# Fitting a nanobody to a Brevibacterium metalloprotease

A tryptophan lies on one strand of our target, a metalloprotease from Brevibacterium, in a site that mixes greasy side chains with arginines. The sequence may represent just one domain of the protein.

Target: MTERPAEGFGRLLVERSGGIGGMLLVWEVDIDASTRRDDLGPRIAELPWSDSRQSDDGPQTTGADRFAYLIESRFGRVRFGESQMPSEWKQLVDDVREVVEPQRRQPG

Starting nanobody: QLQLVESGGGLVQAGGSMRLSCAASGSISDEDMGWHRQAPGKQRELVAAILDGVPFYDDSVKGRFTISRDNTKNTVYLQMNSLKVEDTAVYYCWRLEYGGVNELYWGQGTQVTVSS

All the structures and binding outcomes here come from computation, and none has been measured. Numbering runs sequentially along each chain, without an antibody scheme.

In the starting model, the binder's CDR2 covers the target's Trp27, Leu25, Pro102 and Arg104 and forms a salt bridge with Arg97. CDR1 offers acidic side chains to target Arg16 and Arg66, while CDR3 rests on the target's loops at Ile20, Arg66 and Phe67. Each variant is compared with the parent sequence, meaning the best design so far, and only an improvement replaces it.

## CDR2 and the base of CDR3

Is binding to the target diminished in the D52L/Y98D variant?

Prediction: Yes, greatly diminished. Binder Asp52 lies against target Trp27 and pairs with Arg97, while Tyr98 in CDR3 leans on target Arg66. The variant has no reliable docked structure. Leucine cannot form the salt bridge, a plausible cost, but either substitution could be responsible.

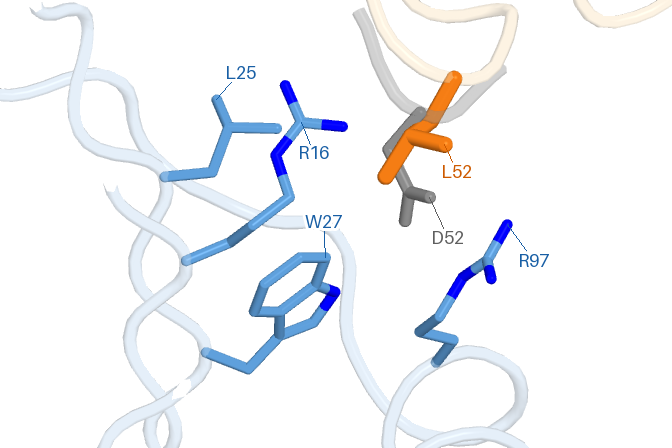
D52L, with the old side chain in gray, the new one in orange, and target Arg16, Leu25, Trp27 and Arg97 in blue. Throughout, dashed lines are the polar contacts of just the one model drawn; the discussion ignores those that don't recur across predictions.

Is W94A expected to increase the affinity of the binder for the target?

Prediction: No; little change is expected. Trp94, at the base of CDR3, rests on target Ile20, which alanine hardly reaches. New contacts may compensate: binder Asp32 meets Ile20, and binder Leu46 and Leu51 meet target Met23.

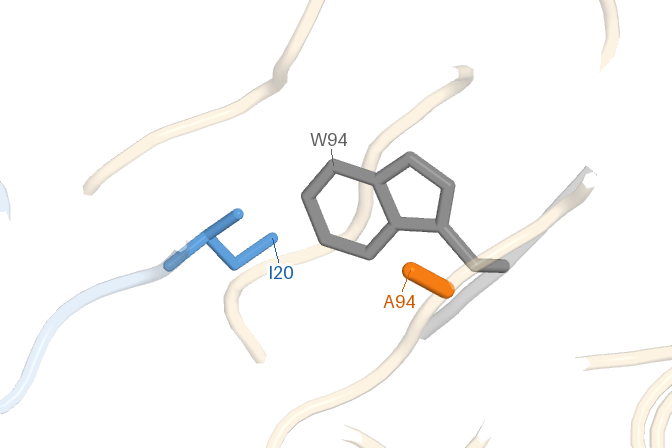
W94A beside target Ile20.

Is D52G favourable or unfavourable for binding?

Prediction: Strongly unfavourable. Glycine has no side chain to lay against target Trp27 or pair with Arg97, and no convincing complex emerges. This lone substitution shows that the model depends on Asp52, perhaps for its charge, its packing or its effect on loop shape.

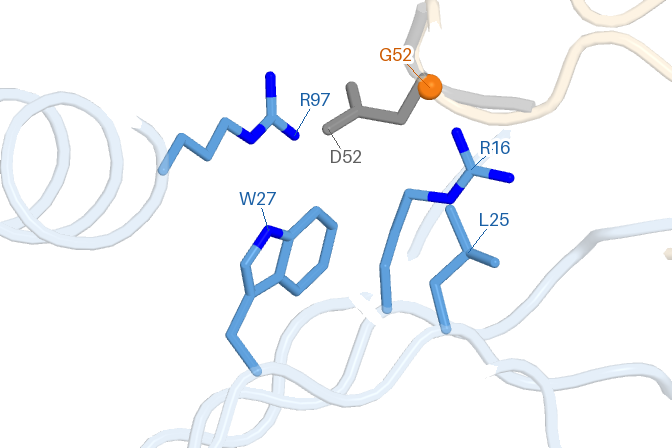
D52G with target Arg16, Leu25, Trp27 and Arg97.

Does F56V make this binder stickier to the target?

Prediction: No, much less sticky. Phe56 in CDR2 spans target Leu25 and Arg104, both on strands. With valine the binder's placement becomes uncertain, possibly because a short, branched hydrocarbon cannot cover the same surface.

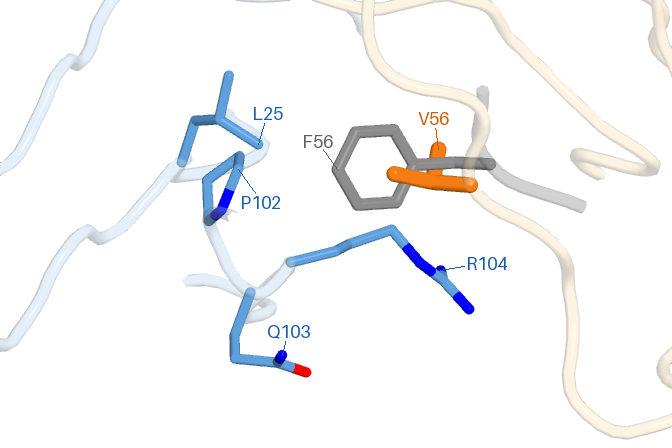
F56V with target Leu25, Pro102, Gln103 and Arg104.

## Positions 54 and 102 in the binder's loops

Does V54Y/N102D leave the binder binding better or worse than the parent sequence?

Prediction: Neither; binding looks about equal. In CDR2, Tyr54 keeps valine's contact with target Pro102, adds Glu101 and hydrogen-bonds to the backbone of Arg97. In CDR3, Asn102 skims target Gly18 and Arg66, while aspartate skims the glycine-rich loop around Gly18. The added contacts bring no net gain, and neither substitution is kept.

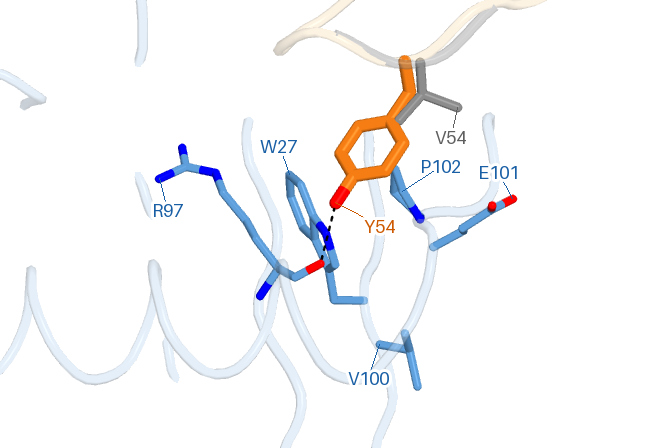
V54Y near target Trp27, Arg97, Glu101 and Pro102.

Is binding to the target worse or better with N102I?

Prediction: Neither; essentially unchanged. Isoleucine settles against target Asp65 and Arg66, where asparagine makes only glancing contact. Meanwhile binder Glu31 loses its salt bridge to Arg66, so the two effects may cancel.

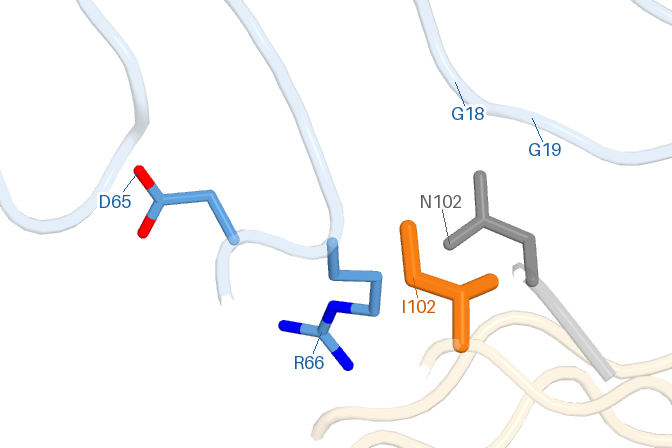
N102I with target Gly18, Gly19, Asp65 and Arg66.

## Facing the target's arginines

Is binding diminished in the D52L/F56E variant?

Prediction: Yes, severely diminished. CDR2 gives up both the aspartate that pairs with target Arg97 and the ring that covers Leu25 and Arg104. Glutamate could in principle attract an arginine, but the model finds no dependable arrangement. The result agrees with the single substitutions at these positions.

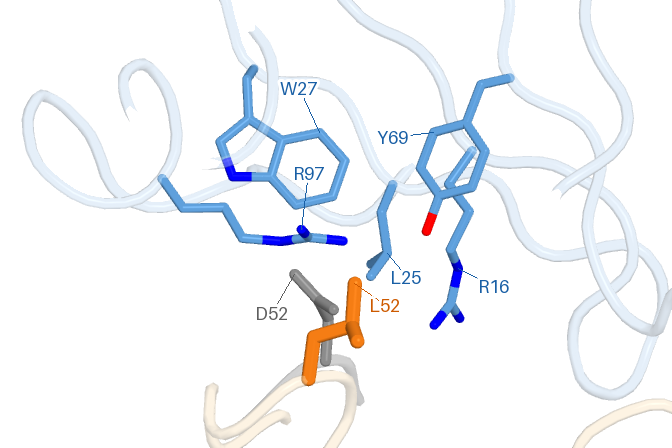
D52L, overlaid on the parent's pose, with target Leu25, Trp27, Tyr69 and Arg97.

Is D32R/D52F expected to increase affinity?

Prediction: No; a large decrease is expected. Asp32 in CDR1 pairs with target Arg16 and touches Phe67, while binder Asp52 pairs with target Arg97. The variant cannot be placed with confidence. Removing two acids and adding a positive charge probably suits this arginine-rich surface poorly.

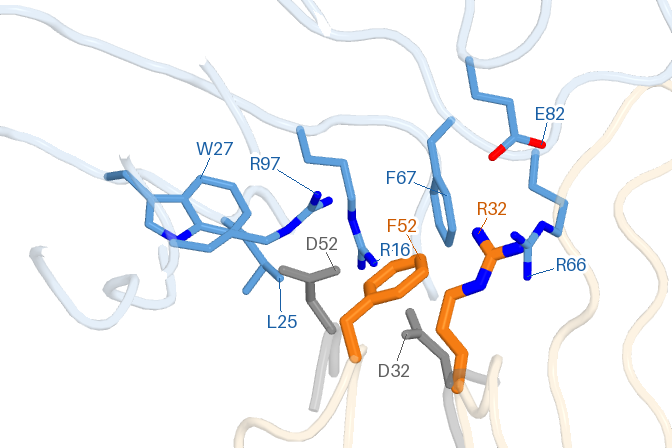
D32R/D52F, overlaid on the parent's pose, with target Arg16, Trp27, Phe67 and Arg97.

Is F56V/Y98S favourable or unfavourable for binding?

Prediction: Unfavourable. Val56 still reaches target Arg104 but loses Leu25. Ser98 retains tyrosine's contact with target Arg66, although binder Glu31 no longer pairs with that arginine. The setback is smaller than with F56V alone, suggesting that serine softens it.

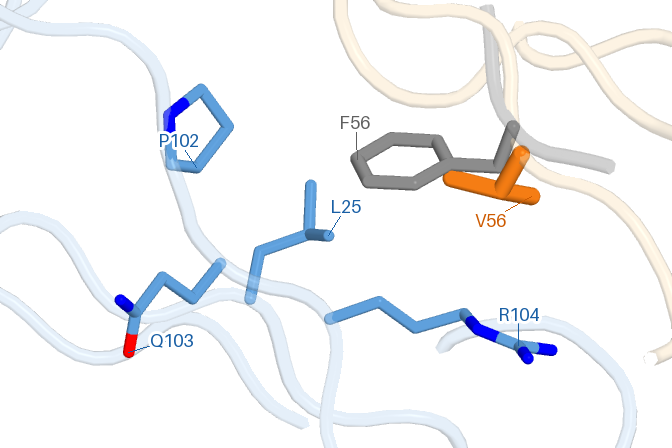
F56V facing target Leu25, Pro102, Gln103 and Arg104.

Does D32G/Y57L make the binder stickier?

Prediction: No, far less sticky. Glycine removes the acid that meets target Arg16 and Phe67, and leucine replaces a CDR2 tyrosine that only grazes target Arg104. No trustworthy complex results. Losing the salt bridge is the more obvious explanation, but neither substitution is tested alone.

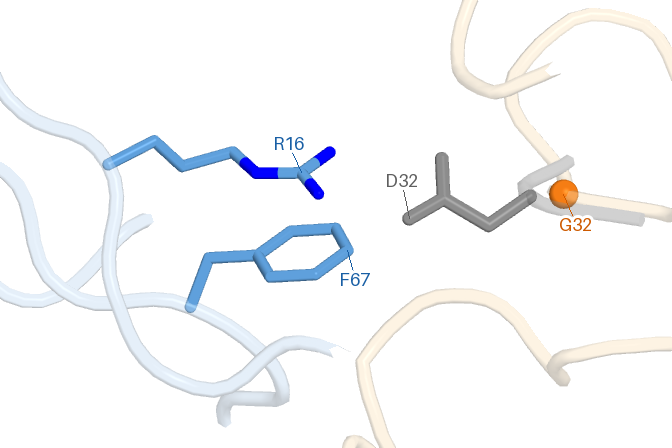
D32G, overlaid on the parent's pose, with target Arg16 and Phe67.

Does D30Y/F56N leave binding better or worse than in the parent sequence?

Prediction: Neither; the two look about equal. Asn56 loses the ring's contact with target Leu25, but stays against Arg104 and hydrogen-bonds to it. In CDR1, Asp30 brushes target Arg66, whereas Tyr30 finds no lasting partner. Elsewhere, binder Asp52, Tyr98 and Trp106 gain packing against target Arg97, Glu82 and Ile20, respectively. These additions and the hydrogen bond may make up for the missing ring. The starting design remains the parent.

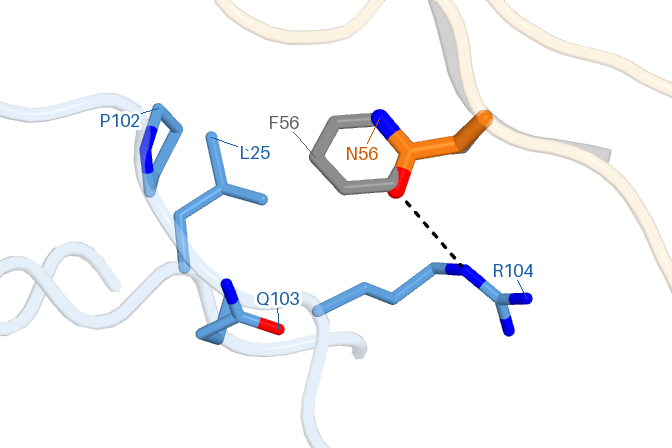
F56N with target Leu25, Pro102, Gln103 and Arg104.

## CDR3 and the target's Arg66 loop

Is binding worse or better with N102P?

Prediction: Better. The binder's Asn102 lightly touches target Gly18 and Arg66, and proline touches Gly63 and Asp65 just as lightly. Binder Glu31 also loses its salt bridge to Arg66, so the contacts do not explain the gain. Proline restricts the backbone and may hold CDR3 in a useful shape, as aspartate and isoleucine would not. N102P joins the parent sequence.

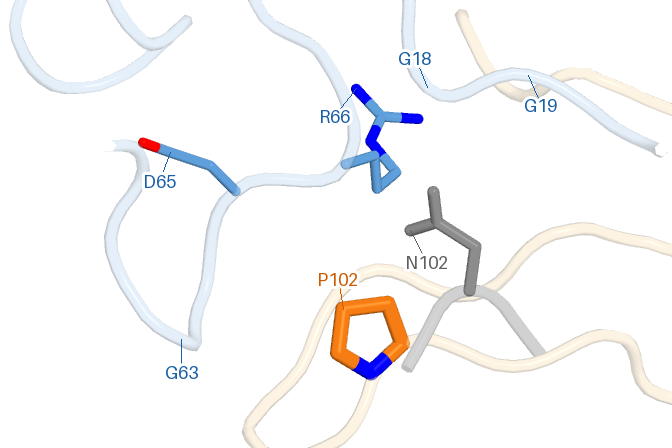
N102P with target Gly18, Gly63, Asp65 and Arg66.

Is binding diminished in the Y98S variant?

Prediction: No; it is enhanced. Both tyrosine and serine lie against target Arg66, so that contact does not need an aromatic ring. A small polar side chain may fit more easily beside this loop, though the unchanged partner leaves the reason open. Y98S is carried forward with N102P.

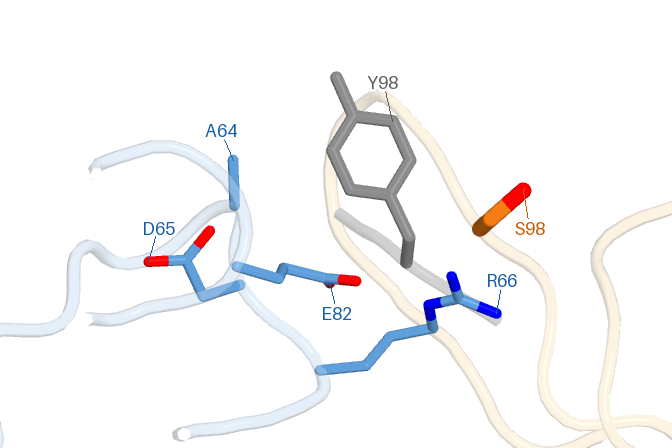
Y98S with target Ala64, Asp65, Arg66 and Glu82.

## The target's Leu25 strand and Ile20 loop

Is L51N/D52E expected to increase affinity for the target?

Prediction: No; a steep decrease is expected. Binder Leu51 rests on target Leu25, and Asp52 fits against target Trp27 and Arg97. The variant has no well-defined position on the target. Glutamate keeps the charge but reaches farther, while asparagine puts a polar group at a greasy contact. Either could spoil the fit.

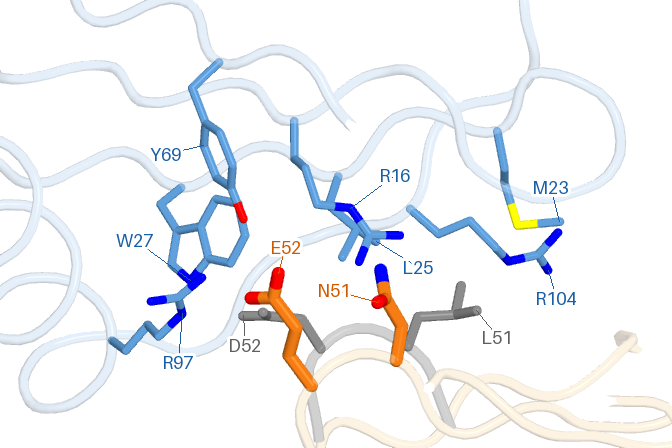
L51N/D52E, overlaid on the parent's pose, with target Met23, Leu25, Trp27 and Arg97.

Is E97Y/L104I favourable or unfavourable for binding?

Prediction: Favourable. In CDR3, Tyr97 grazes target Arg66 just as glutamate does, and Ile104 takes over leucine's contact with target Ile20. The contacts offer no clear explanation. Different branching or the loss of a charge might help, but the credit belongs to the pair, and both enter the parent sequence.

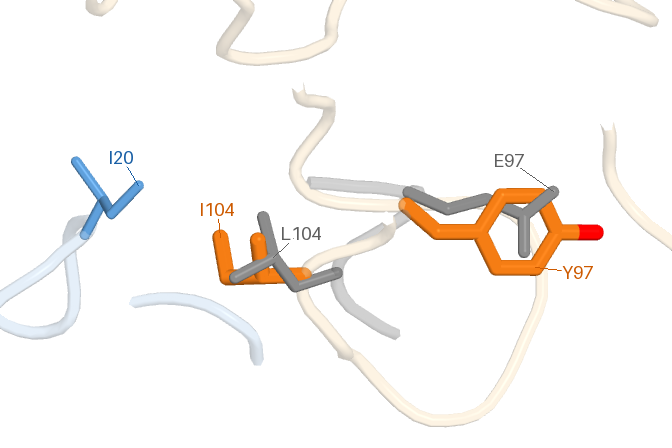
E97Y/L104I with target Ile20.

## Binder positions 56, 94 and 96

Does F56V make this updated parent stickier to the target?

Prediction: No, much less sticky. The binder's Phe56 now covers target Leu25, Pro102, Gln103 and Arg104, of which valine retains only Arg104. Valine seems to fall short because it offers neither the ring's breadth nor the hydrogen bond available to asparagine.

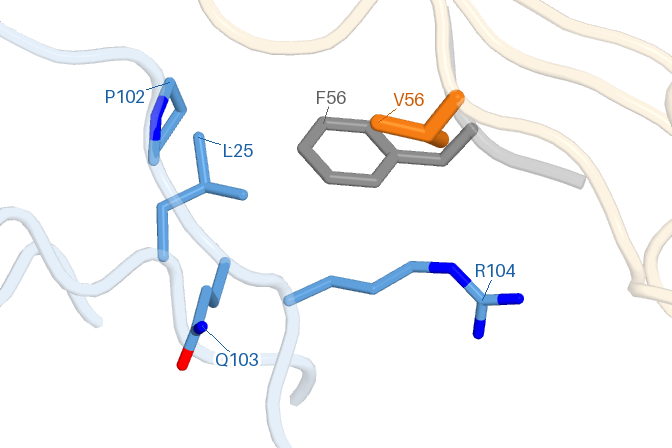
F56V beside target Leu25, Pro102, Gln103 and Arg104.

Does F56V/L96Y bind better or worse than the parent sequence?

Prediction: Worse. Val56 again holds only target Arg104. In CDR3, Tyr96 preserves leucine's contacts with target Arg66 and Phe67, adds Gly19 and hydrogen-bonds to the backbone of Gly18. The loss is milder than with F56V alone, so tyrosine may partly compensate, but neither substitution is kept.

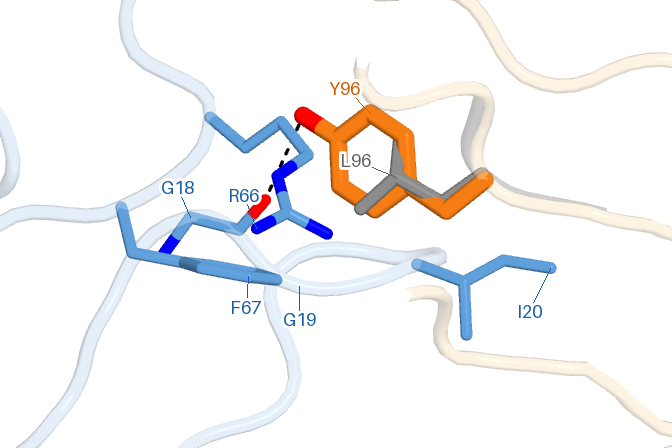
L96Y with target Gly18, Gly19, Ile20, Arg66 and Phe67.

Is binding to the target worse or better with W94A/L96D?

Prediction: Far worse. The binder shifts, with Asp96 leaving target Arg66 and Phe67 for Ile20, which Ala94 scarcely reaches. Binder Pro102 loses target Ala64 and Arg66, and framework Trp106 loses Ile20, although binder Asp32 gains Phe67. A charge in place of leucine's greasy contact is a plausible cause. W94A alone looks neutral, but only in an earlier parent, so it may contribute here.

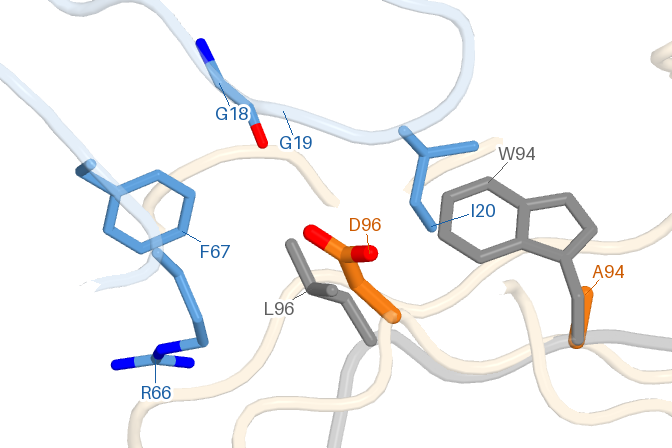
W94A/L96D with target Gly18, Ile20, Arg66 and Phe67.

## The whole interface

The best design in the series carries E97Y/Y98S/N102P/L104I, all in CDR3, and is predicted to bind far better than the start.

Final nanobody: QLQLVESGGGLVQAGGSMRLSCAASGSISDEDMGWHRQAPGKQRELVAAILDGVPFYDDSVKGRFTISRDNTKNTVYLQMNSLKVEDTAVYYCWRLYSGGVPEIYWGQGTQVTVSS

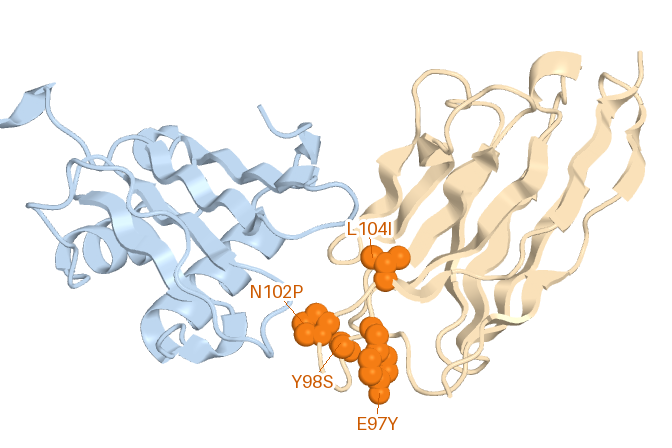
The final complex, with the target in pale blue, the binder in pale orange and the side chains of E97Y/Y98S/N102P/L104I as orange spheres.

The predictions favour keeping CDR2 matched to the target's strands and helix. That means Asp52 against target Trp27 and Arg97, greasy Leu51 on target Leu25, and the broad ring of Phe56 reaching from Leu25 to target Arg104. A hydrogen-bonding asparagine at binder position 56 is tolerated alongside D30Y. In CDR1, they favour acidic Asp32 opposite target Arg16, although the evidence for Asp32 and Leu51 comes only from paired substitutions.

In CDR3, the predictions favour small Ser98 and rigid Pro102 beside the target's Arg66 loop, with Tyr97 and Ile104 taken together. A bulky, uncharged residue at binder position 96 suits target Phe67. The binder's hydrophobic Ile104, Trp106 and Trp94 surround target Ile20, though Trp94 looks dispensable in the starting design. The salt bridge from binder Glu31 also looks optional.

They argue against replacing Asp52, shortening Phe56 to valine, and combinations that remove Asp32 or put an acid at position 96. Added contacts alone are no guarantee of better predicted binding.